The target was an aspartyl-phosphate phosphatase of the Spo0E family from Paenibacillus sp. 481. Its site was a largely helical surface mixing aliphatic and aromatic side chains with polar and charged ones.

Target sequence: MSLVQCSNEDMLLYKMNSLRKQLDRAVHEHQSLSDERVVQISQELDTYVLQFQKSVWSRITKREVLQ

Starting minibinder, 78 residues: PSEEEVKAELARETGASRSNVDLVWDTVREFFRENGVSPNDLEAVGAIALLTIIFFITMPGKEFSKEAIRERLEKLKQ

Co-folded model of the target and the binder:
């Protein structure tokens, strides 16, 4: 996507993908979305998803102002 | 691409139901209007909508609702 262009966002994408893989493995191993380890991985993943979404939102609002 | 083409792609990419995609899409557009951002910038609306859908389909115990989607979007302002 054209809105994702900096090295900080590349790091966020890397961490999101790594945590998504960890989440997939945890769900498969424990076969429960309510398992404490599945919940912990999900919450950590959301920290990065939210940061990434905030970065995208910031670029959208700054683009509107500068235009 | 058209609005409907973007929404169809969101449903395909995420596996979310079309009704859930519609709910997120409409709510994101309302959020854009409230914050002085064009709701017709399909790329921008699509980007925020995608990440919102990802939150709901990956987090345990999260259900799609307008209220929950709005709560999520308000976090972007913090």

All structures here were computed, and every binding outcome was inferred from them rather than measured.

At the start, the binder's third helix lay along the site, while its Phe31, Phe32, Asn35 and Leu76 gathered around target Trp57. From the fourth helix, binder Arg72 formed a salt bridge with target Asp46 and a hydrogen bond with target Gln53. Each variant was made from the current lead, initially this design.

The first variant combined N35E, F55W and L73Y, and predicted affinity stayed about the same. In the third helix, binder Phe55 had rested against target Asp46. Tryptophan, whose ring carries a hydrogen-bond donor, bonded to that residue and reached target Val49, but hydrogen bonds to target Gln53 were lost elsewhere, possibly cancelling any benefit. Binder Glu35 stayed against target Trp57, and binder Tyr73 made no lasting contact. The changes were dropped.

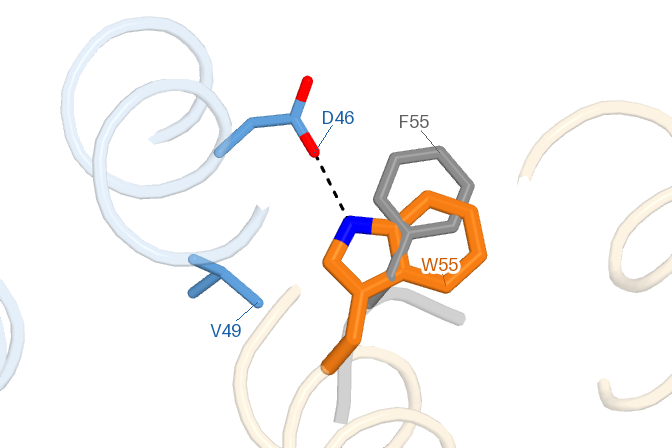
F55W beside target Asp46 and Val49, with the old side chain gray, the new one orange and target residues blue. The close-ups each come from a single predicted structure, whose polar contacts are dashed; some don't hold up in repeat predictions, and the text doesn't count them.

L10I, T58S and K66E together brought a predicted gain, and this variant became the current lead. Only position 58, in a binder loop, lay at the interface. Threonine had grazed target Leu23 and Ser42, whereas serine made a backbone hydrogen bond with Ser42. The unbranched residue may have let the loop settle closer, although the other changes could have contributed.

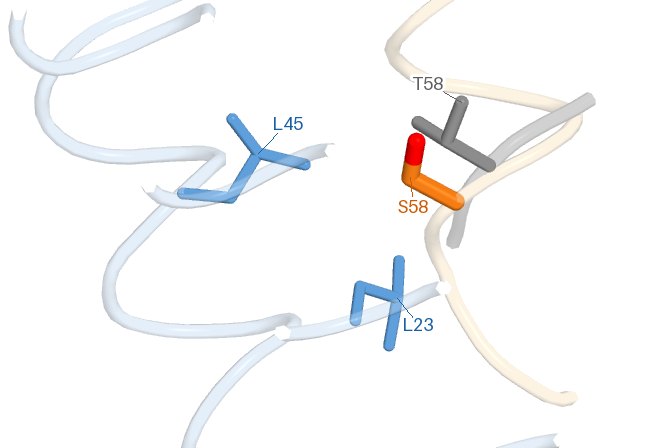
T58S with target Leu23 and Leu45.

Pairing L51I with K75L made no appreciable difference to predicted binding, and neither was kept. Branching closer to the backbone, binder Ile51 gave up target Met16 and Val49 and picked up Val56. Binder Leu75 settled against target Leu50, which lysine had only brushed. The result looked like an even trade of nonpolar contacts.

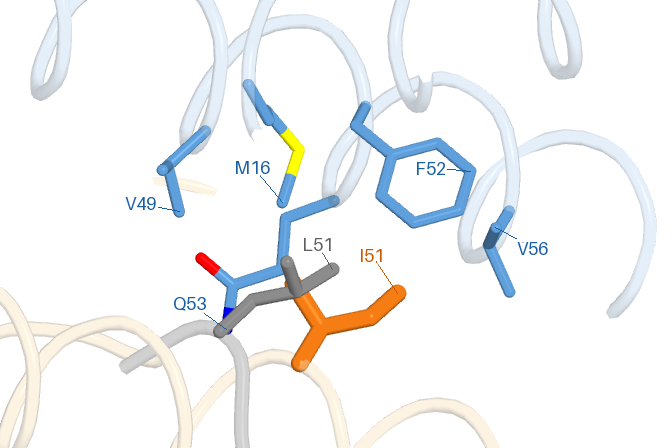
L51I among target Met16, Val49, Phe52, Gln53 and Val56.

A variant with I48H and F55W was predicted to diminish binding sharply. Binder Ile48 had lain against a hydrophobic patch of target Val56, Trp57 and Ile60; histidine lost Ile60 and met Gln53 instead. Binder Trp55 again hydrogen-bonded to target Asp46. Since F55W had been tolerated earlier, the polar imidazole on a greasy surface was the likelier cause.

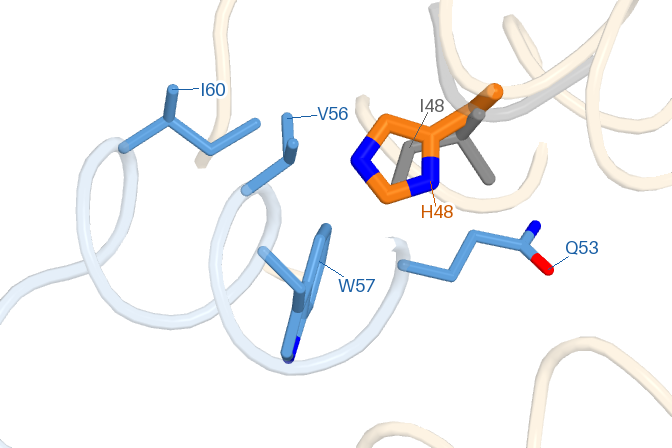
I48H with target Gln53, Val56, Trp57 and Ile60.

With D26N and K75L, predicted affinity increased, and both changes entered the current lead. Binder Leu75 again lay against target Leu50, a natural match of aliphatic side chains, while binder position 26 stayed off the interface. K75L had given no net gain beside L51I, so either that change had masked its benefit or D26N contributed in a way the contacts did not show.

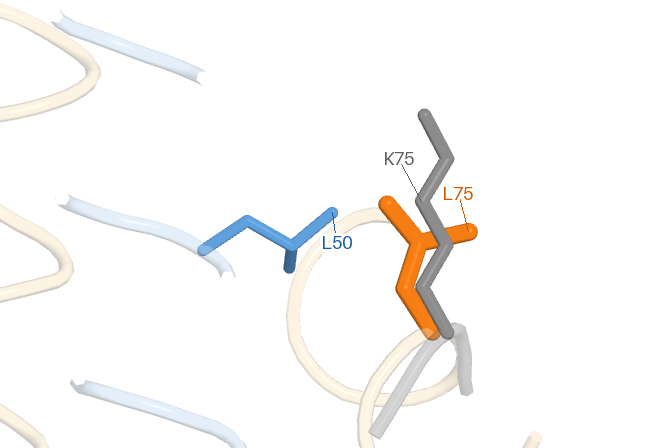
K75L next to target Leu50.

W25F and I54L were together expected to hurt, and were set aside. Binder Ile54 had touched target Met16 and Arg20, but leucine retained only Arg20. Binder position 25 had no steady contact with the target, though shrinking its ring could have disturbed the binder's own packing.

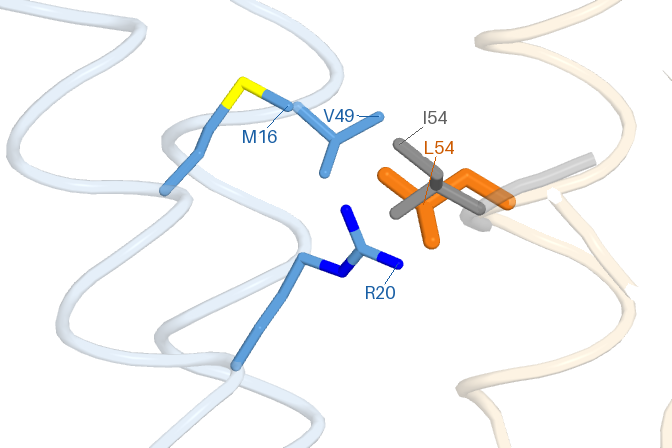
I54L with target Met16, Arg20 and Val49.

Next came D41T with R72M, a large predicted loss. Each change removed a salt bridge, one from binder Asp41 to target Arg63 and the other from binder Arg72 to target Asp46. Methionine still lay against target Leu50 and Gln53 but offered neither the charge nor the hydrogen bond of arginine. Binder Ser58 and Lys62 engaged Asp46 instead, apparently without making up the difference.

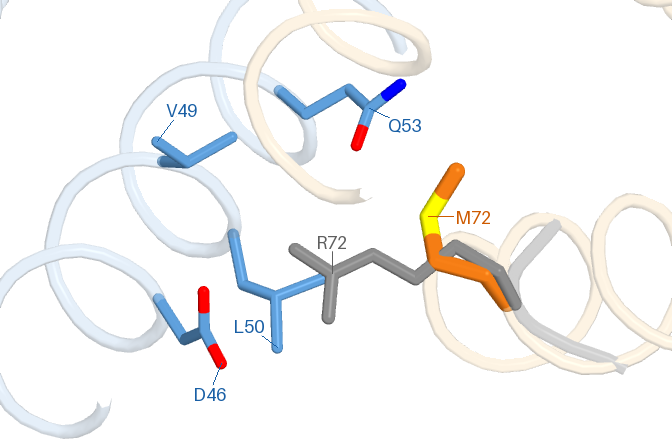
R72M with target Asp46, Val49, Leu50 and Gln53.

The combination of L42P and I54L was predicted to boost binding and became the current lead. The binder shifted on the site, and its residue 54 left target Arg20 to nestle among Met16, Val49, Phe52 and Gln53, mostly nonpolar company well suited to leucine. Binder Leu50 gained target Phe52 and Val56, and binder Glu43 paired with target Arg63, while some packing on target Ile60 was lost.

Binder Pro42 made no steady target contact, but proline near the start of the third helix may have favored the new arrangement. Because I54L had fared differently beside W25F, the credit belonged to the pair.

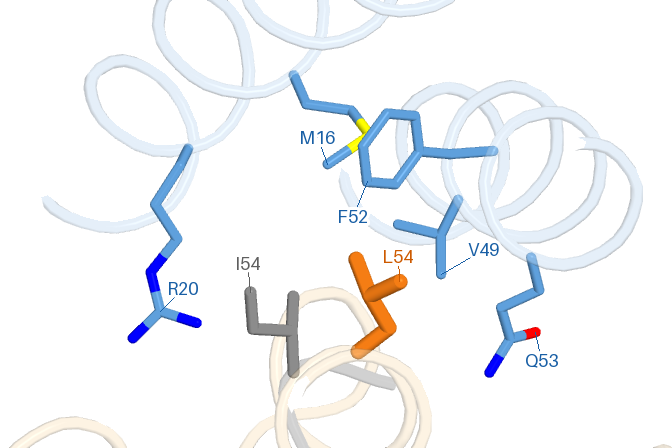
I54L among target Met16, Arg20, Val49, Phe52 and Gln53.

E13I, L50V and F55Y decreased predicted affinity greatly. The shorter valine at binder position 50 lost target Phe52 and scarcely reached Val56, suggesting that leucine's length mattered. Binder Tyr55, like the phenylalanine before it, only skimmed target Gln53, and binder position 13 lay off the interface, though either could have acted through the fold.

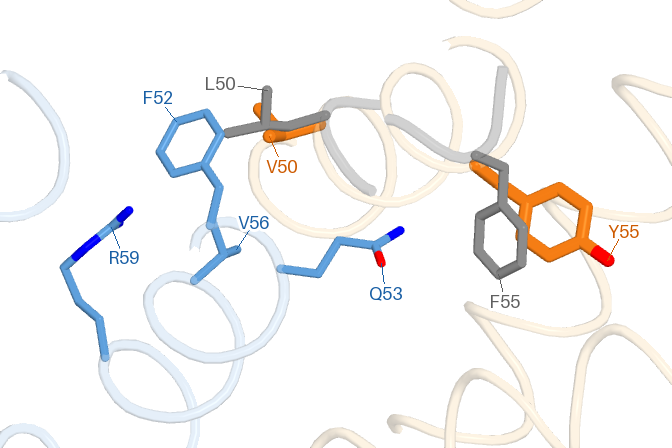
L50V and F55Y with target Phe52, Gln53, Val56 and Arg59.

A variant carrying S38R, A44M and F55V was expected to hurt badly. It could not be placed reliably on the target, so its contacts were unknown. In the current lead, binder Ser38 had no steady partner, and binder Ala44 and Phe55 merely grazed target Ile60 and Gln53, respectively. Such light contacts did not explain the loss.

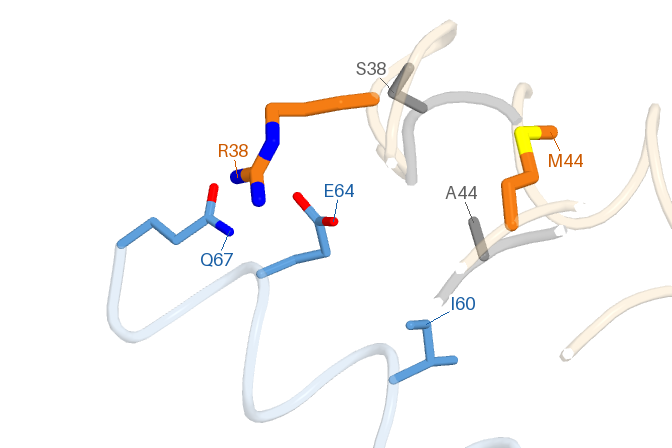
A44M and S38R laid onto the earlier design's pose, with target Ile60, Glu64 and Gln67.

For N35I with R72E, the predicted loss was large, and no trustworthy binding geometry emerged. Binder Asn35 had leaned on target Trp57, and binder Arg72 had paired with target Asp46. Glutamate would put one negative charge beside another, making repulsion a plausible cause, although N35I was not tested separately.

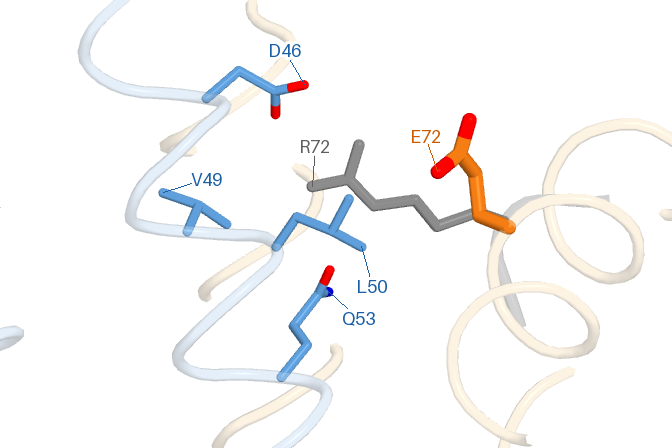
R72E laid onto the earlier design's pose, with target Asp46, Val49, Leu50 and Gln53.

V37D and R72Q were predicted to diminish binding severely, again leaving the binder's placement uncertain. Glutamine at binder position 72 could donate hydrogen bonds but could not form a salt bridge with target Asp46. Aspartate at binder position 37 added a charge where valine had skirted target Trp57, Ile60 and Thr61. Either mismatch could have been responsible.

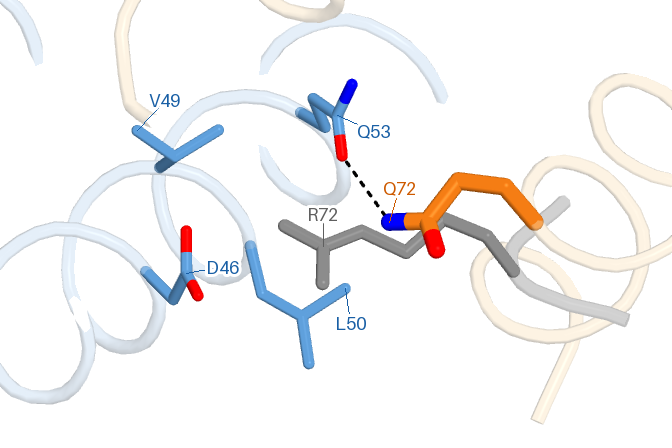
R72Q with target Asp46, Val49, Leu50 and Gln53.

When L50Q, S58Y and R72G were combined, predicted affinity decreased steeply. The binder moved, and its Gly72 retained none of arginine's contacts. Binder Gln50 hydrogen-bonded to target Asp10 but lost Val56, while binder Tyr58 reached target Val49 but lost the backbone bond with Ser42. The salt bridge to target Arg63 also disappeared, and the new contacts evidently did not compensate.

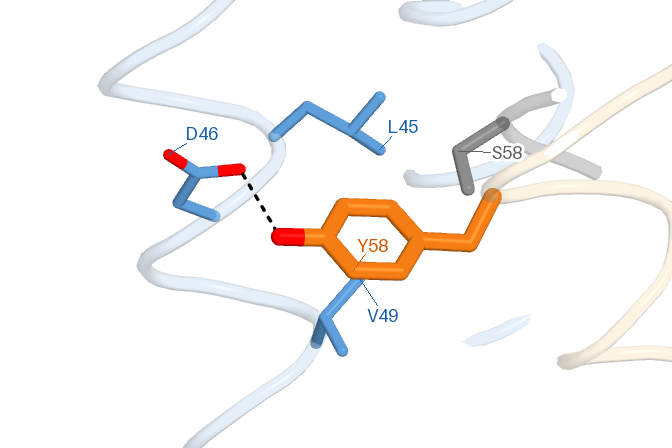
S58Y with target Leu45, Asp46 and Val49, the old binder laid onto the new pose.

F32M with L76F was expected neither to help nor to hurt, so the current lead stood. Binder Met32 kept target Trp57 but let go of Ile60, and binder Phe76 exchanged target Lys54 for Leu50 while holding Gln53 and Trp57. The surface around this tryptophan seemed to accept more than one arrangement of bulky nonpolar groups.

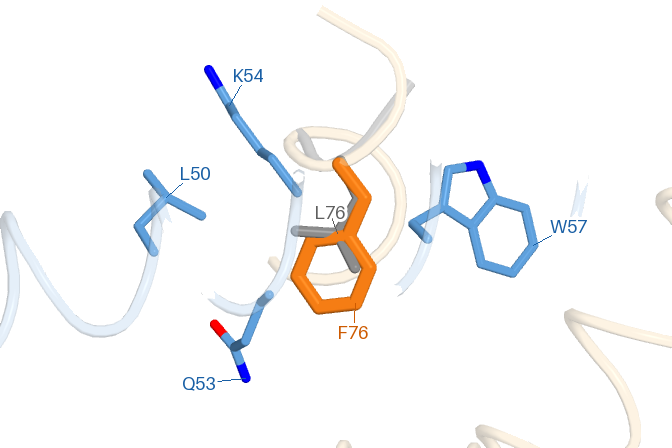
L76F with target Leu50, Gln53, Lys54 and Trp57.

F55S, P60M and L75E produced a heavy predicted loss. Binder Pro60 had touched target Leu23 and Leu33, whereas methionine held only Leu23, and the loop's backbone bond with target Ser42 vanished. Charged Glu75 on the binder hardly met target Leu50, a poor partner for a carboxylate. Binder Ser55 remained marginal to the interface, and no single change could be blamed.

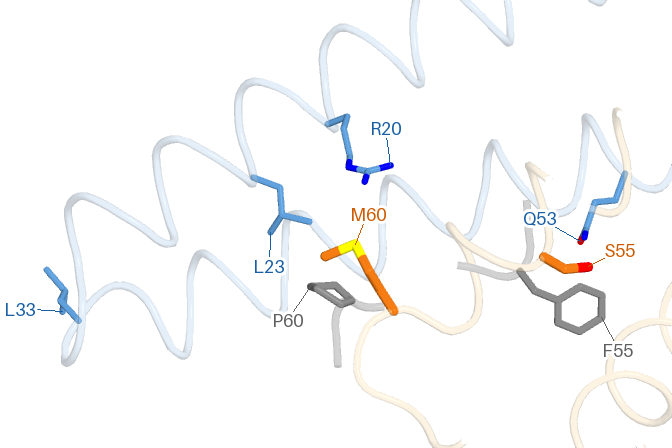
P60M and F55S with target Arg20, Leu23, Leu33 and Gln53.

The variant bearing S58N and R72S was expected to hurt greatly. Binder Asn58 still hydrogen-bonded to target Ser42 and Asp46, although nearby binder Pro60 lost its packing. Binder Ser72, short and neutral, made no steady contact with the target. The missing arginine was the likeliest explanation, and a new salt bridge from binder Glu43 to target Arg59 did not rescue the variant.

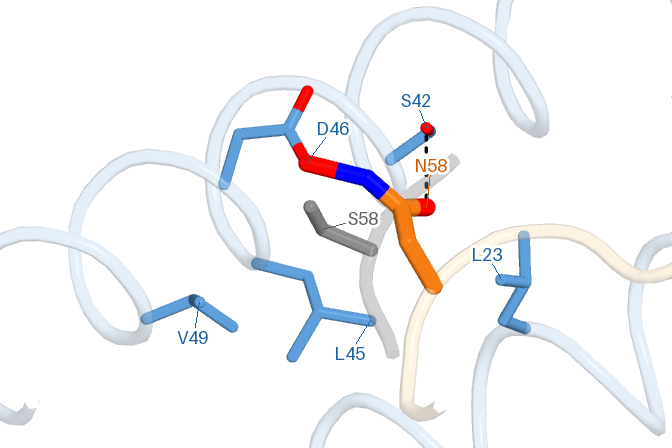
S58N with target Leu23, Ser42, Leu45, Asp46 and Val49.

After P60V and L76F, predicted affinity decreased. Binder Phe76 made the same contacts as when it had been tolerated beside F32M, which pointed toward the loop. There binder Val60 left target Leu23 and Leu33, and binder Ser58 lost its hold on target Ser42 and Leu45. Proline's rigid ring may have kept the loop shaped for those contacts.

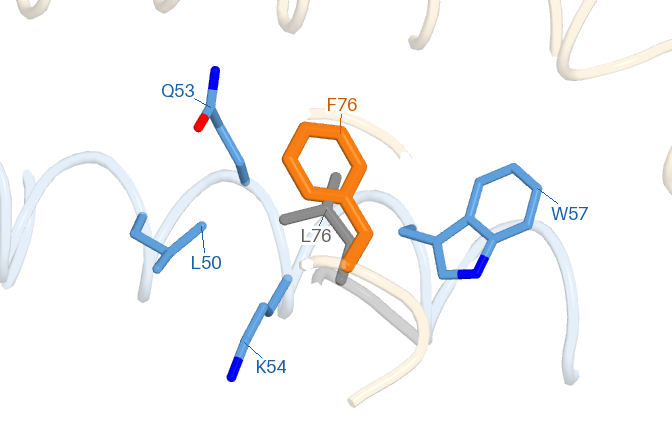
L76F beside target Leu50, Gln53, Lys54 and Trp57.

F31L and F55Y were predicted to diminish binding steeply. Binder Leu31 still touched target Trp57, and binder Tyr55 only skimmed target Gln53, so their own contacts explained little. Elsewhere, backbone hydrogen bonds with target Arg20 and Ser42 were lost. A smaller side chain against the tryptophan, or the added hydroxyl, may have unsettled the binder's seating.

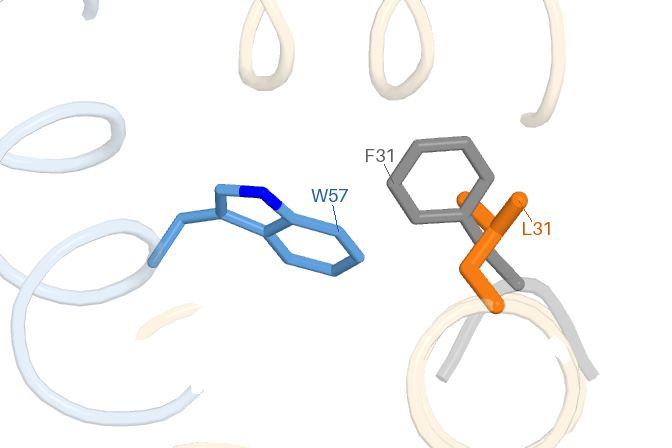
F31L next to target Trp57.

The best design overall was the variant that introduced L42P and I54L, carrying forward L10I, T58S, K66E, D26N and K75L. It represented a large predicted gain over the start, with a confidently modelled interface.

Final sequence: PSEEEVKAEIARETGASRSNVDLVWNTVREFFRENGVSPNDPEAVGAIALLTILFFISMPGKEFSEEAIRERLELLKQ

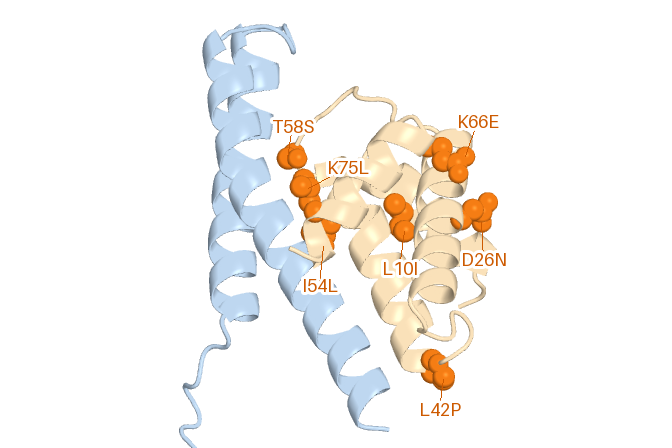
The whole final complex, with the target pale blue, the binder pale orange and side chains that differ from the start as orange spheres.

The predictions favored a broad nonpolar face secured by a few polar links. The best supported was binder Arg72, long and positive enough to pair with target Asp46 while hydrogen-bonding to Gln53. Every variant that replaced it suffered a large predicted loss, though none changed it alone. Leucines suited binder positions 50, 51 and 54, over the target patch of Met16, Val49, Phe52 and Val56, and binder position 75, against target Leu50. Bulky hydrophobic residues at binder positions 31, 32 and 76 covered target Trp57. In the binder's loop, small polar Ser58 met target Ser42 and Asp46, and rigid Pro60 met target Leu23 and Leu33, while at the far end binder Glu43 complemented target Arg63.

Besides losing the arginine, the predictions argued against polar or charged replacements at binder positions 48, 50 and 75, against shortening binder Leu50 and against replacing binder Pro60, all on the evidence of combined changes. They also favored keeping binder Phe55 in the final arrangement, despite its slight contact with the target.